# Tuning a minibinder against a DUF1697 domain-containing protein

A histidine marks this site on the target, a DUF1697 domain-containing protein. It sits in a helix and meets the strands of a 66-residue minibinder through both packing and backbone hydrogen bonds.

Target sequence: MTRSVLLLRAVNVSGRNSVPMARLREMLATETDLAEVSTYIASGNILCATPTNPAASCAAVHEAIEAEFGVKTPVIHRDHAQLVASEKAQPFPDGEEKYVHAMFLEAACRADAVEVLEDRLQPGESLALVDDDLWIDYGSGGVHSTKLTKAVLDRALGVAGTARNLRTVRKLIDLTA

Starting binder: REELIQKSLEGDGDISFISDNELSAIYYFELGDNEYAADVVRKGDNIKTRFYEVKDQDLVFLFEIE

Here is the predicted structure of the unmutated complex.
């Protein structure tokens, strides 16, 4: 049986959006019908048995997190096969793992999103869309030199997403196996 | 400590766009038998890094550098 991950955005960062993982695991076990729940690191990687209806599960988790923690976050589902296919198809396999990121989108982005985002790339940055996963290689300039701000991404994509670096993606592939 | 700073370069992590002016890249890593996190936050032109010990996947603040 394959497993899945539910991905949260911007929890436990910058001293904000506190979602303690122990409380999260306890709440998920009692307030949702997710099975085999665990977490990986404090970024909000919720591991579980693949839900029968992933969209319904994401909505329930979104509501439960807001109710328990006062934090509004998208909740984005990927199963093992989706993670493997995305990582295999992405064009930056030799990039540095901390600079290569997947932004997992909650739905299909706007048709012109890639074209718009390519105009904002710094030298050495590259991106590619693989299904609903936006892969970004920030290159030697690093993540913190990017001009792909929240407003730029939100406007171009038209949907919410959450990013993990390639090392985390590879760990999630192992954990969902 | 200098060991934590050096080891943070090898971490697992994610990136969060908190606002148009604030971006967090947080990295999780091990040193010895313990887990740590470095939250590298860009706000405008300033970068600060907050270091945490990870206990049961939760963050316990240690120190901050600029």

All structures here are predicted, and every binding outcome is computed from those models rather than measured. Mutations are always in the binder, and each design is built from and compared with the incumbent, the best design so far.

## Design 1: A25L

Problem: Ala25, in the binder's second strand, only grazes target Val143 and His144. What does a larger hydrophobic side chain do?

Solution: The mutation is predicted to be neutral and is not kept. Leucine packs against both residues, but binder Asp14 loses its hydrogen bond to target Ser43, so gain and loss may cancel.

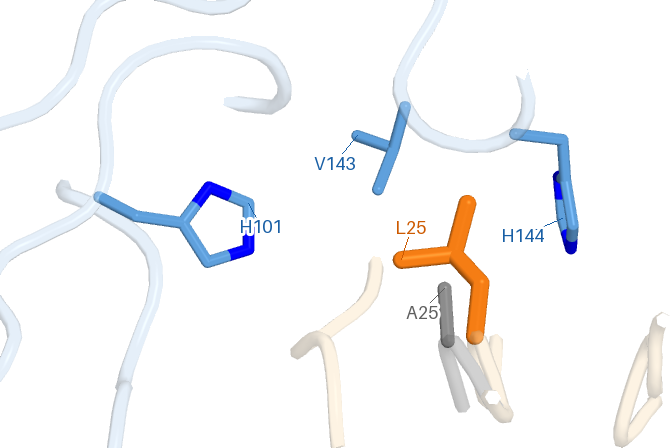
A25L near target Val143 and His144, with the old side chain gray, the new one orange and target residues blue. The close-ups each come from a single predicted structure, whose polar contacts are dashed; some don't hold up in repeat predictions, and the text doesn't count them.

## Design 2: F17L+L23I

Problem: First-strand Phe17 packs against target Met103, Thr149, Lys150 and Leu153, and second-strand Leu23 against target Val143 and His144. How do leucine and isoleucine compare?

Solution: The modelled interaction is about as strong, and the incumbent stays. Leu17 keeps Lys150 and Leu153, while Ile23 only brushes the target. Keeping both positions hydrophobic may be enough.

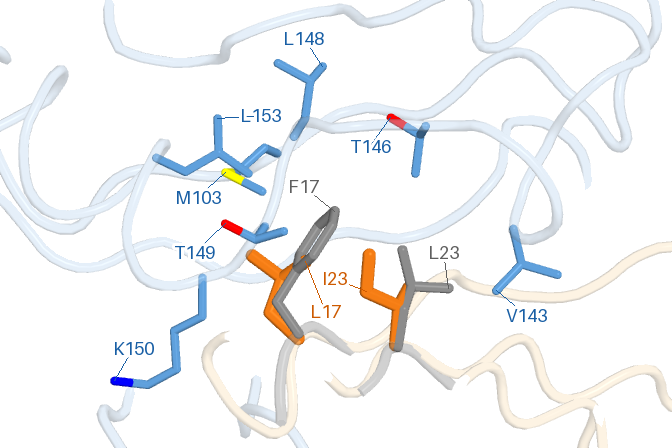
F17L+L23I among target Met103, Val143, Lys150 and Leu153.

## Design 3: Q57D

Problem: Gln57, in a binder loop, lies against target Met21, Thr39 and Tyr40 and hydrogen-bonds to Thr39 and its backbone. What happens with a shorter, charged residue?

Solution: Q57D is predicted to weaken binding and is dropped. Aspartate keeps Met21 and forms a salt bridge with target Arg25 but leaves Thr39 and Tyr40. The new charge pair apparently cannot replace the longer amide's hydrogen bonds.

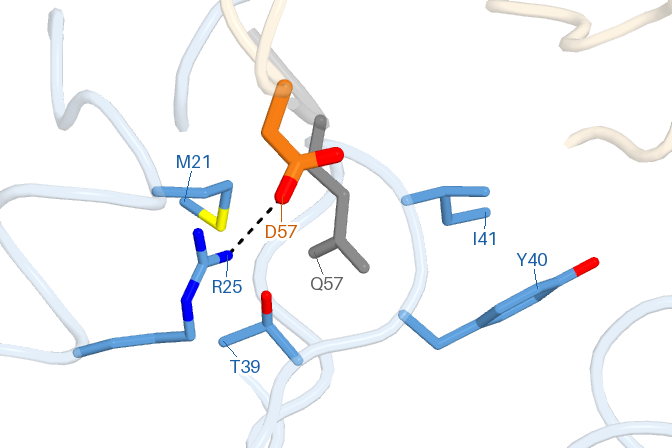
Q57D with target Met21, Arg25, Thr39 and Tyr40.

## Design 4: F17L

Problem: Binder Phe17 rests against target Met103, Thr149, Lys150 and Leu153. What does leucine do on its own?

Solution: Predicted affinity is essentially unchanged, so Phe17 stays. Leucine gives up Met103 and Thr149 but holds Lys150 and Leu153, suggesting that this patch needs no aromatic ring.

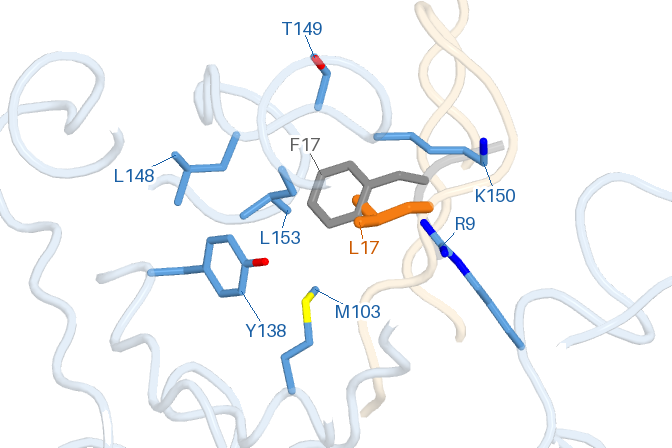
F17L with target Met103, Thr149, Lys150 and Leu153.

## Design 5: R1M+I15V

Problem: The binder's Arg1 has no lasting target contact, while first-strand Ile15 packs against target His101, Tyr138 and Val143. How do methionine and the smaller valine fare?

Solution: The pair is predicted to stabilize the complex, and this design becomes the incumbent. Met1 stays clear of the target, Val15 keeps His101 and Val143, and binder Gln57 gains packing with target Ile41. Valine may fit more comfortably, but neither mutation is tested alone.

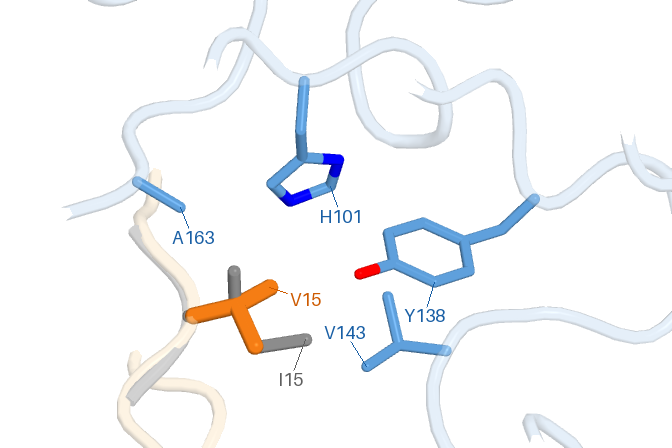
I15V beside target His101, Tyr138 and Val143.

## Design 6: Q57M

Problem: Binder Gln57 now touches target Met21, Thr39, Tyr40 and Ile41, still hydrogen-bonding to Thr39. What follows from a nonpolar side chain of similar length?

Solution: The modelled interaction gets much weaker, and Gln57 stays. Methionine makes no stable contact, and binder Asp12 loses its salt bridge to target Arg167. Together with Q57D, this suggests that the site needs both glutamine's reach and its polar amide.

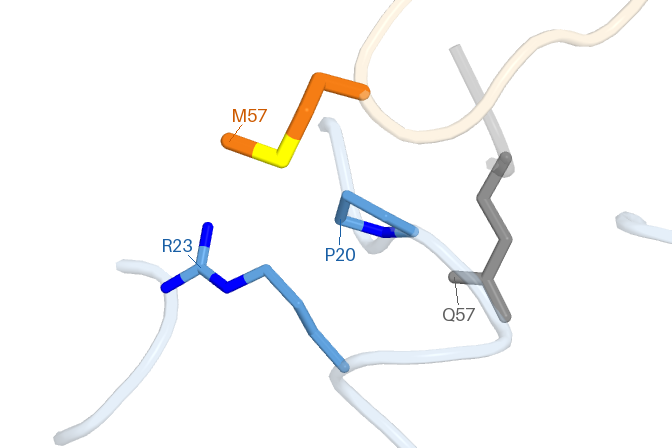
Q57M near target Pro20 and Arg23, with the old binder laid onto the new pose.

## Design 7: F17L+I18V+D20E

Problem: In the first strand, Phe17 contacts target Thr149, Lys150 and Leu153, and Ile18 contacts target Val13. Loop residue Asp20 skims target Thr149, Lys150 and Ala151. What comes of shrinking the first two and lengthening the third?

Solution: The combination is expected to reduce affinity and is discarded. Leu17 keeps Lys150 and Leu153, Glu20 packs against Ala151, and Val18 makes only glancing contacts. Since F17L alone was neutral earlier, lost packing at position 18 is a plausible but unproven cause.

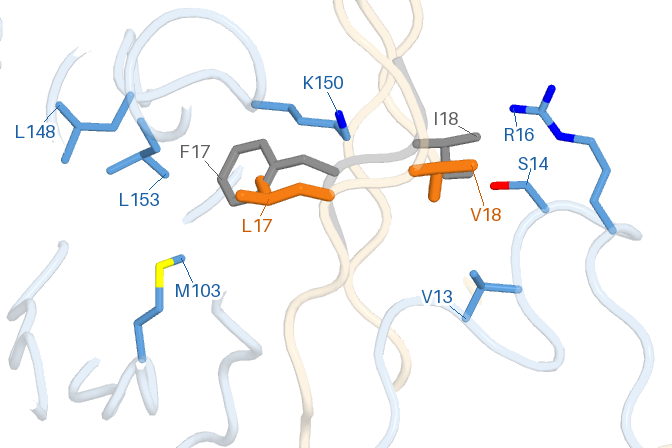
F17L+I18V with target Val13, Ser14, Lys150 and Leu153.

## Design 8: D12P

Problem: Asp12, in the loop before the binder's first strand, packs against target Arg167 and forms a salt bridge with it. What does a rigid, uncharged proline do?

Solution: D12P is predicted to strengthen binding and joins the incumbent. Proline packs against target Lys98, Tyr99 and Val143. Binder Gly11 gains a backbone hydrogen bond to target Lys98, and binder Asp14 bonds to the backbone of target Asn165. Proline restricts backbone rotation, so it may hold the loop in a shape worth more than the salt bridge.

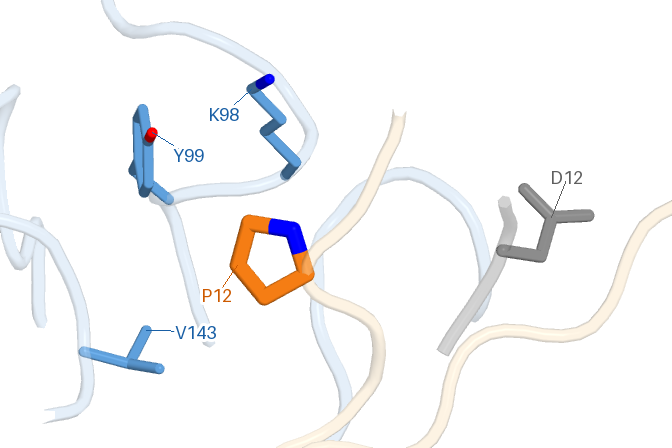
D12P with target Lys98, Tyr99 and Val143, the old binder laid onto the new pose.

## Design 9: L23P

Problem: Leu23, in the binder's second strand, packs against target His144. How does proline behave here?

Solution: It is predicted to destabilize the complex severely and is rejected. Pro23 hardly reaches Val143 or His144, and binder Pro12 leaves target Lys98 and Tyr99. Lacking a backbone amide hydrogen, proline probably disturbs the strand as well as its packing.

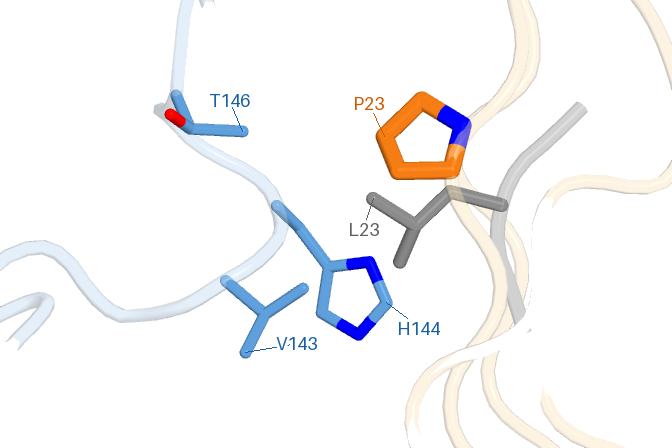
L23P beside target Val143, His144 and Thr146.

## Design 10: S16V+F61Y

Problem: First-strand Ser16 sits against target Ala10, while fifth-strand Phe61 has no regular target contact. What do valine and tyrosine change?

Solution: The pair is predicted to be deleterious and is set aside. Tyr61 stays out of the interface, while Val16 packs against target His101 and Val143 instead of Ala10. Binder Gly11, Asp14 and Val15 lose hydrogen bonds, hinting that the strand has shifted, though neither mutation is isolated.

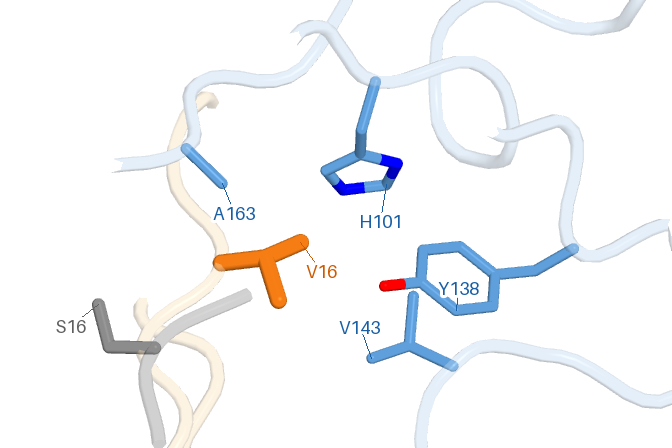
S16V with target His101, Tyr138 and Val143, the old binder laid onto the new pose.

## Design 11: I18E+A25I

Problem: Binder Ile18 packs against target Val13 and Ser14, and binder Ala25 lightly touches target Val143 and His144. What if the first becomes acidic and the second bulkier?

Solution: Binding is predicted to weaken sharply, so neither is kept. Glu18 leaves Val13, contacting target Ser14 and Arg16 and hydrogen-bonding to target Asn17, while Ile25 packs against His144. Losing hydrophobic cover on Val13 may be costly, but the branched Ile25 could also contribute.

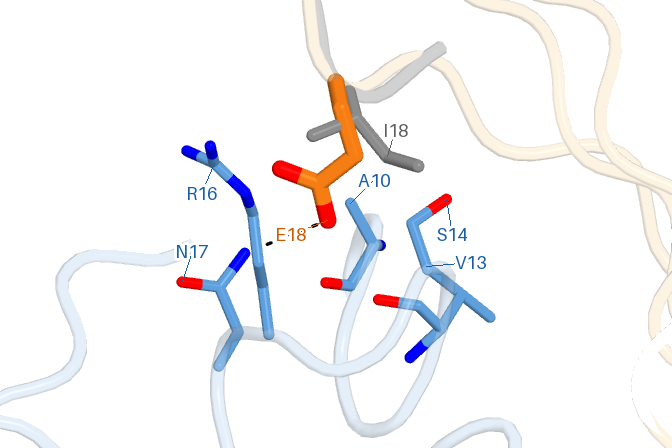
I18E with target Val13, Ser14, Arg16 and Asn17.

## Design 12: Y27H

Problem: Second-strand Tyr27 makes only marginal contact with target Arg167. Does a smaller ring matter?

Solution: Y27H is predicted to be neutral, leaving the incumbent in place. Histidine is just as distant a partner for Arg167, so this side chain probably contributes little.

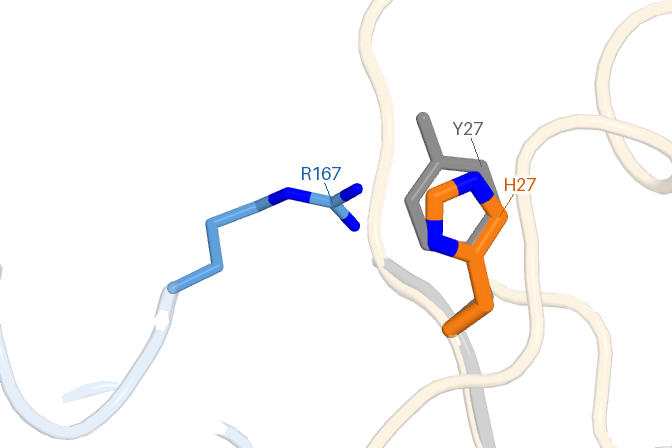
Y27H near target Arg167.

## Design 13: F17Q+Y27N+Q57I

Problem: Binder Phe17 packs against target Leu148, Thr149, Lys150 and Leu153, and binder Tyr27 grazes target Arg167. Binder Gln57 contacts target Met21 and Tyr40 and bonds to target Thr39. What happens when both rings become amides and the amide becomes hydrophobic?

Solution: This design is expected to reduce affinity greatly and is dropped. Its placement is too uncertain to read contacts from. Putting a polar group against leucines and removing the Gln57 amide are both plausible causes, but they cannot be separated.

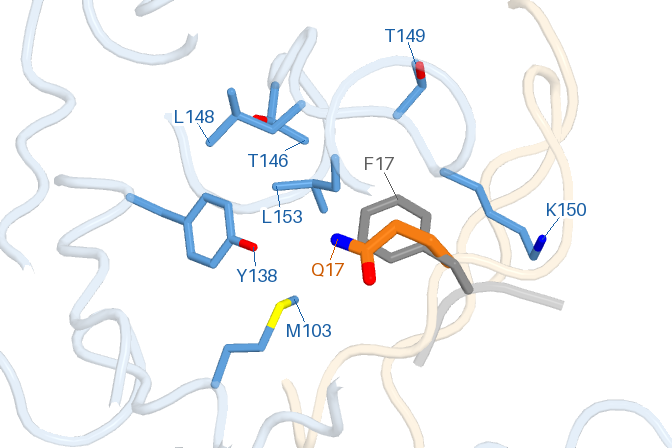
F17Q among target Leu148, Thr149, Lys150 and Leu153.

## Design 14: E22Q

Problem: Second-strand Glu22 hydrogen-bonds to target Ser14 and forms a salt bridge with target Arg16. What is the effect of keeping its shape but removing its charge?

Solution: E22Q is predicted to be strongly deleterious, and Glu22 stays. Glutamine loses both interactions and barely meets either residue. The negative charge probably anchors this target loop, in contrast to the dispensable charge of binder Asp12.

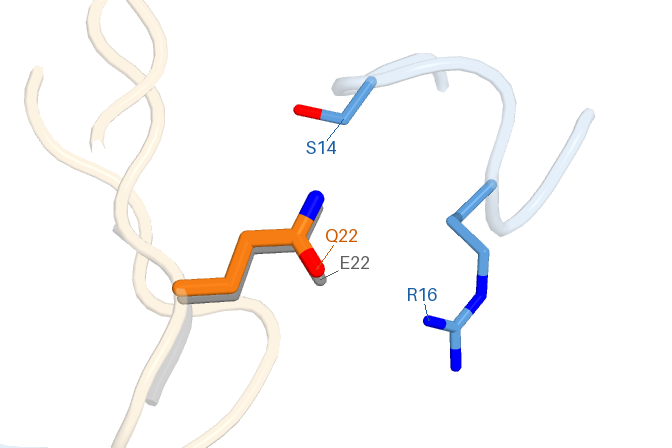
E22Q with target Ser14 and Arg16.

## Design 15: G11A+L23I+Y27K

Problem: The backbone of binder loop residue Gly11 bonds to target Lys98. In the second strand, Leu23 packs against target His144 and Tyr27 brushes target Arg167. How do alanine, isoleucine and lysine fare together?

Solution: The modelled interaction gets stronger, and all three enter the incumbent. Ala11 only grazes Lys98, Ile23 keeps His144, and Lys27 has no persistent contact. Binder Pro12 trades target Tyr99 and Val143 for Asn165 and Arg167, and the backbone of binder Gly13 bonds to Asn165. The loop may be better seated, but no single mutation can be credited.

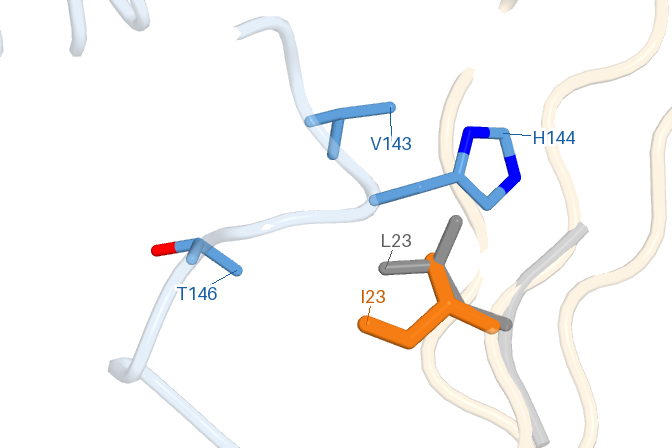
L23I with target Val143, His144 and Thr146.

## Design 16: G13S+S24T+R42L

Problem: Binder loop residue Gly13 makes backbone hydrogen bonds to target His101 and Asn165, and second-strand Ser24 touches target Val13. Third-strand Arg42 packs against target His144 and bonds to its backbone. What do serine, threonine and leucine do here?

Solution: They are predicted to destabilize the complex greatly and are discarded. No reliable binding pose emerges. Serine or threonine might crowd a close fit, and leucine cannot make arginine's side-chain hydrogen bond, but the cause remains unresolved.

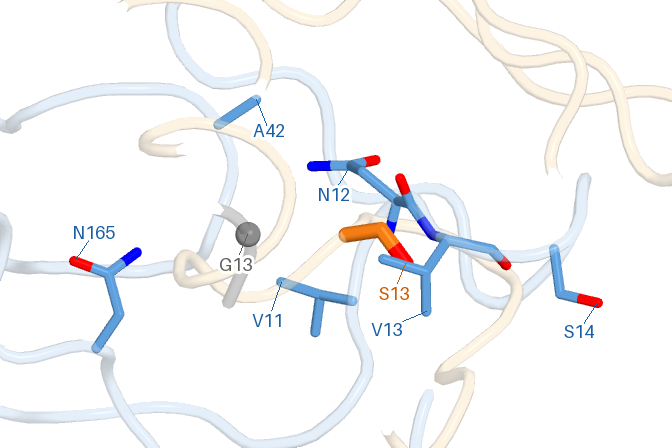
G13S near target Asn12, Val13 and Asn165, with the variant laid onto the earlier design's pose.

## Design 17: A11L

Problem: Binder Ala11 lies just within reach of target Lys98. What does a longer side chain do in this loop?

Solution: A11L is predicted to weaken binding and is not kept. Leucine merely skims target Lys98 and Arg167, while binder Ile18 loses target Ser14. These small contact changes do not clearly explain the result.

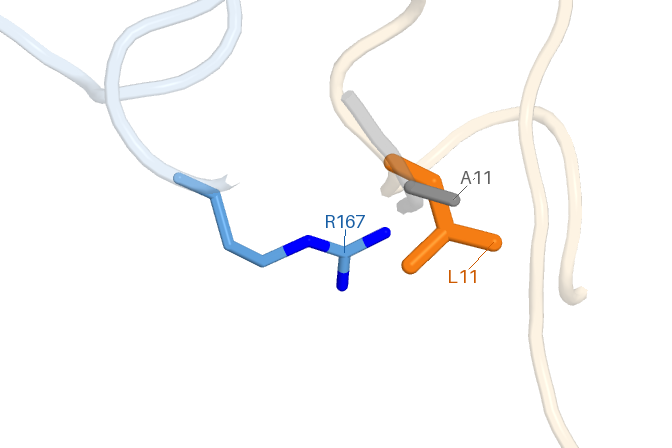
A11L near target Arg167.

## Design 18: D14E+D39A

Problem: First-strand Asp14 packs against target Arg164 and Thr168 and hydrogen-bonds to Asn165 and Thr168. Third-strand Asp39 touches target Val13 and bonds to the backbone of target Ser14. What follows from lengthening one acid and removing the other?

Solution: The modelled interaction gets far weaker, and the incumbent stands. Glu14 keeps bonds to Thr168 and the Asn165 backbone but loses the other bond to Asn165, while Ala39 loses touch with the target. Either disruption could be responsible.

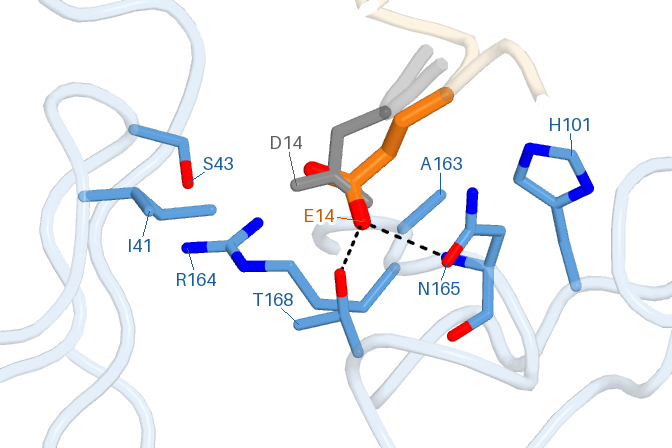
D14E with target Arg164, Asn165 and Thr168.

## The resulting binder

Design 15 is the best overall. It carries R1M+G11A+D12P+I15V+L23I+Y27K, has a confidently modelled interface, and is predicted to bind far more strongly than the starting binder.

Final sequence: MEELIQKSLEAPGDVSFISDNEISAIKYFELGDNEYAADVVRKGDNIKTRFYEVKDQDLVFLFEIE

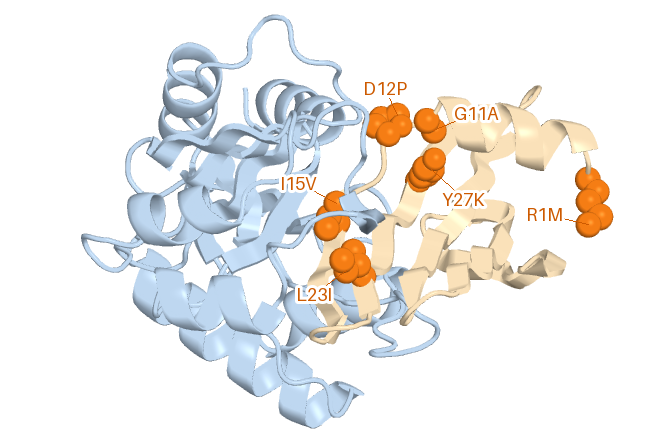
The final complex, with the target pale blue, the binder pale orange and side chains that differ from the start as orange spheres.

## What this target wants

The predictions most clearly favor two polar anchors on the binder: a negatively charged Glu22 for target Ser14 and Arg16, and the Gln57 amide for target Thr39. They also favor proline over aspartate at binder position 12, and alanine over leucine at 11.

Hydrophobic binder residues supply much of the packing: Val15 against target His101 and Val143, phenylalanine or leucine at 17 against target Lys150 and Leu153, and leucine or isoleucine at 23 against target His144. Binder position 27 appears tolerant, and leucine at 25 brings no predicted gain.

Binder Gly13, Asp14, Ser16, Ile18, Asp20, Ser24, Asp39 and Arg42 seem worth keeping, although they change only in combinations. Binder Tyr28, Val40, Asp56 and Asp58 also contact the target but are untested.

Above all, the predictions argue against proline at strand position 23, removing the charge at 22, and trading the amide at 57 for a short acid or a hydrophobic chain.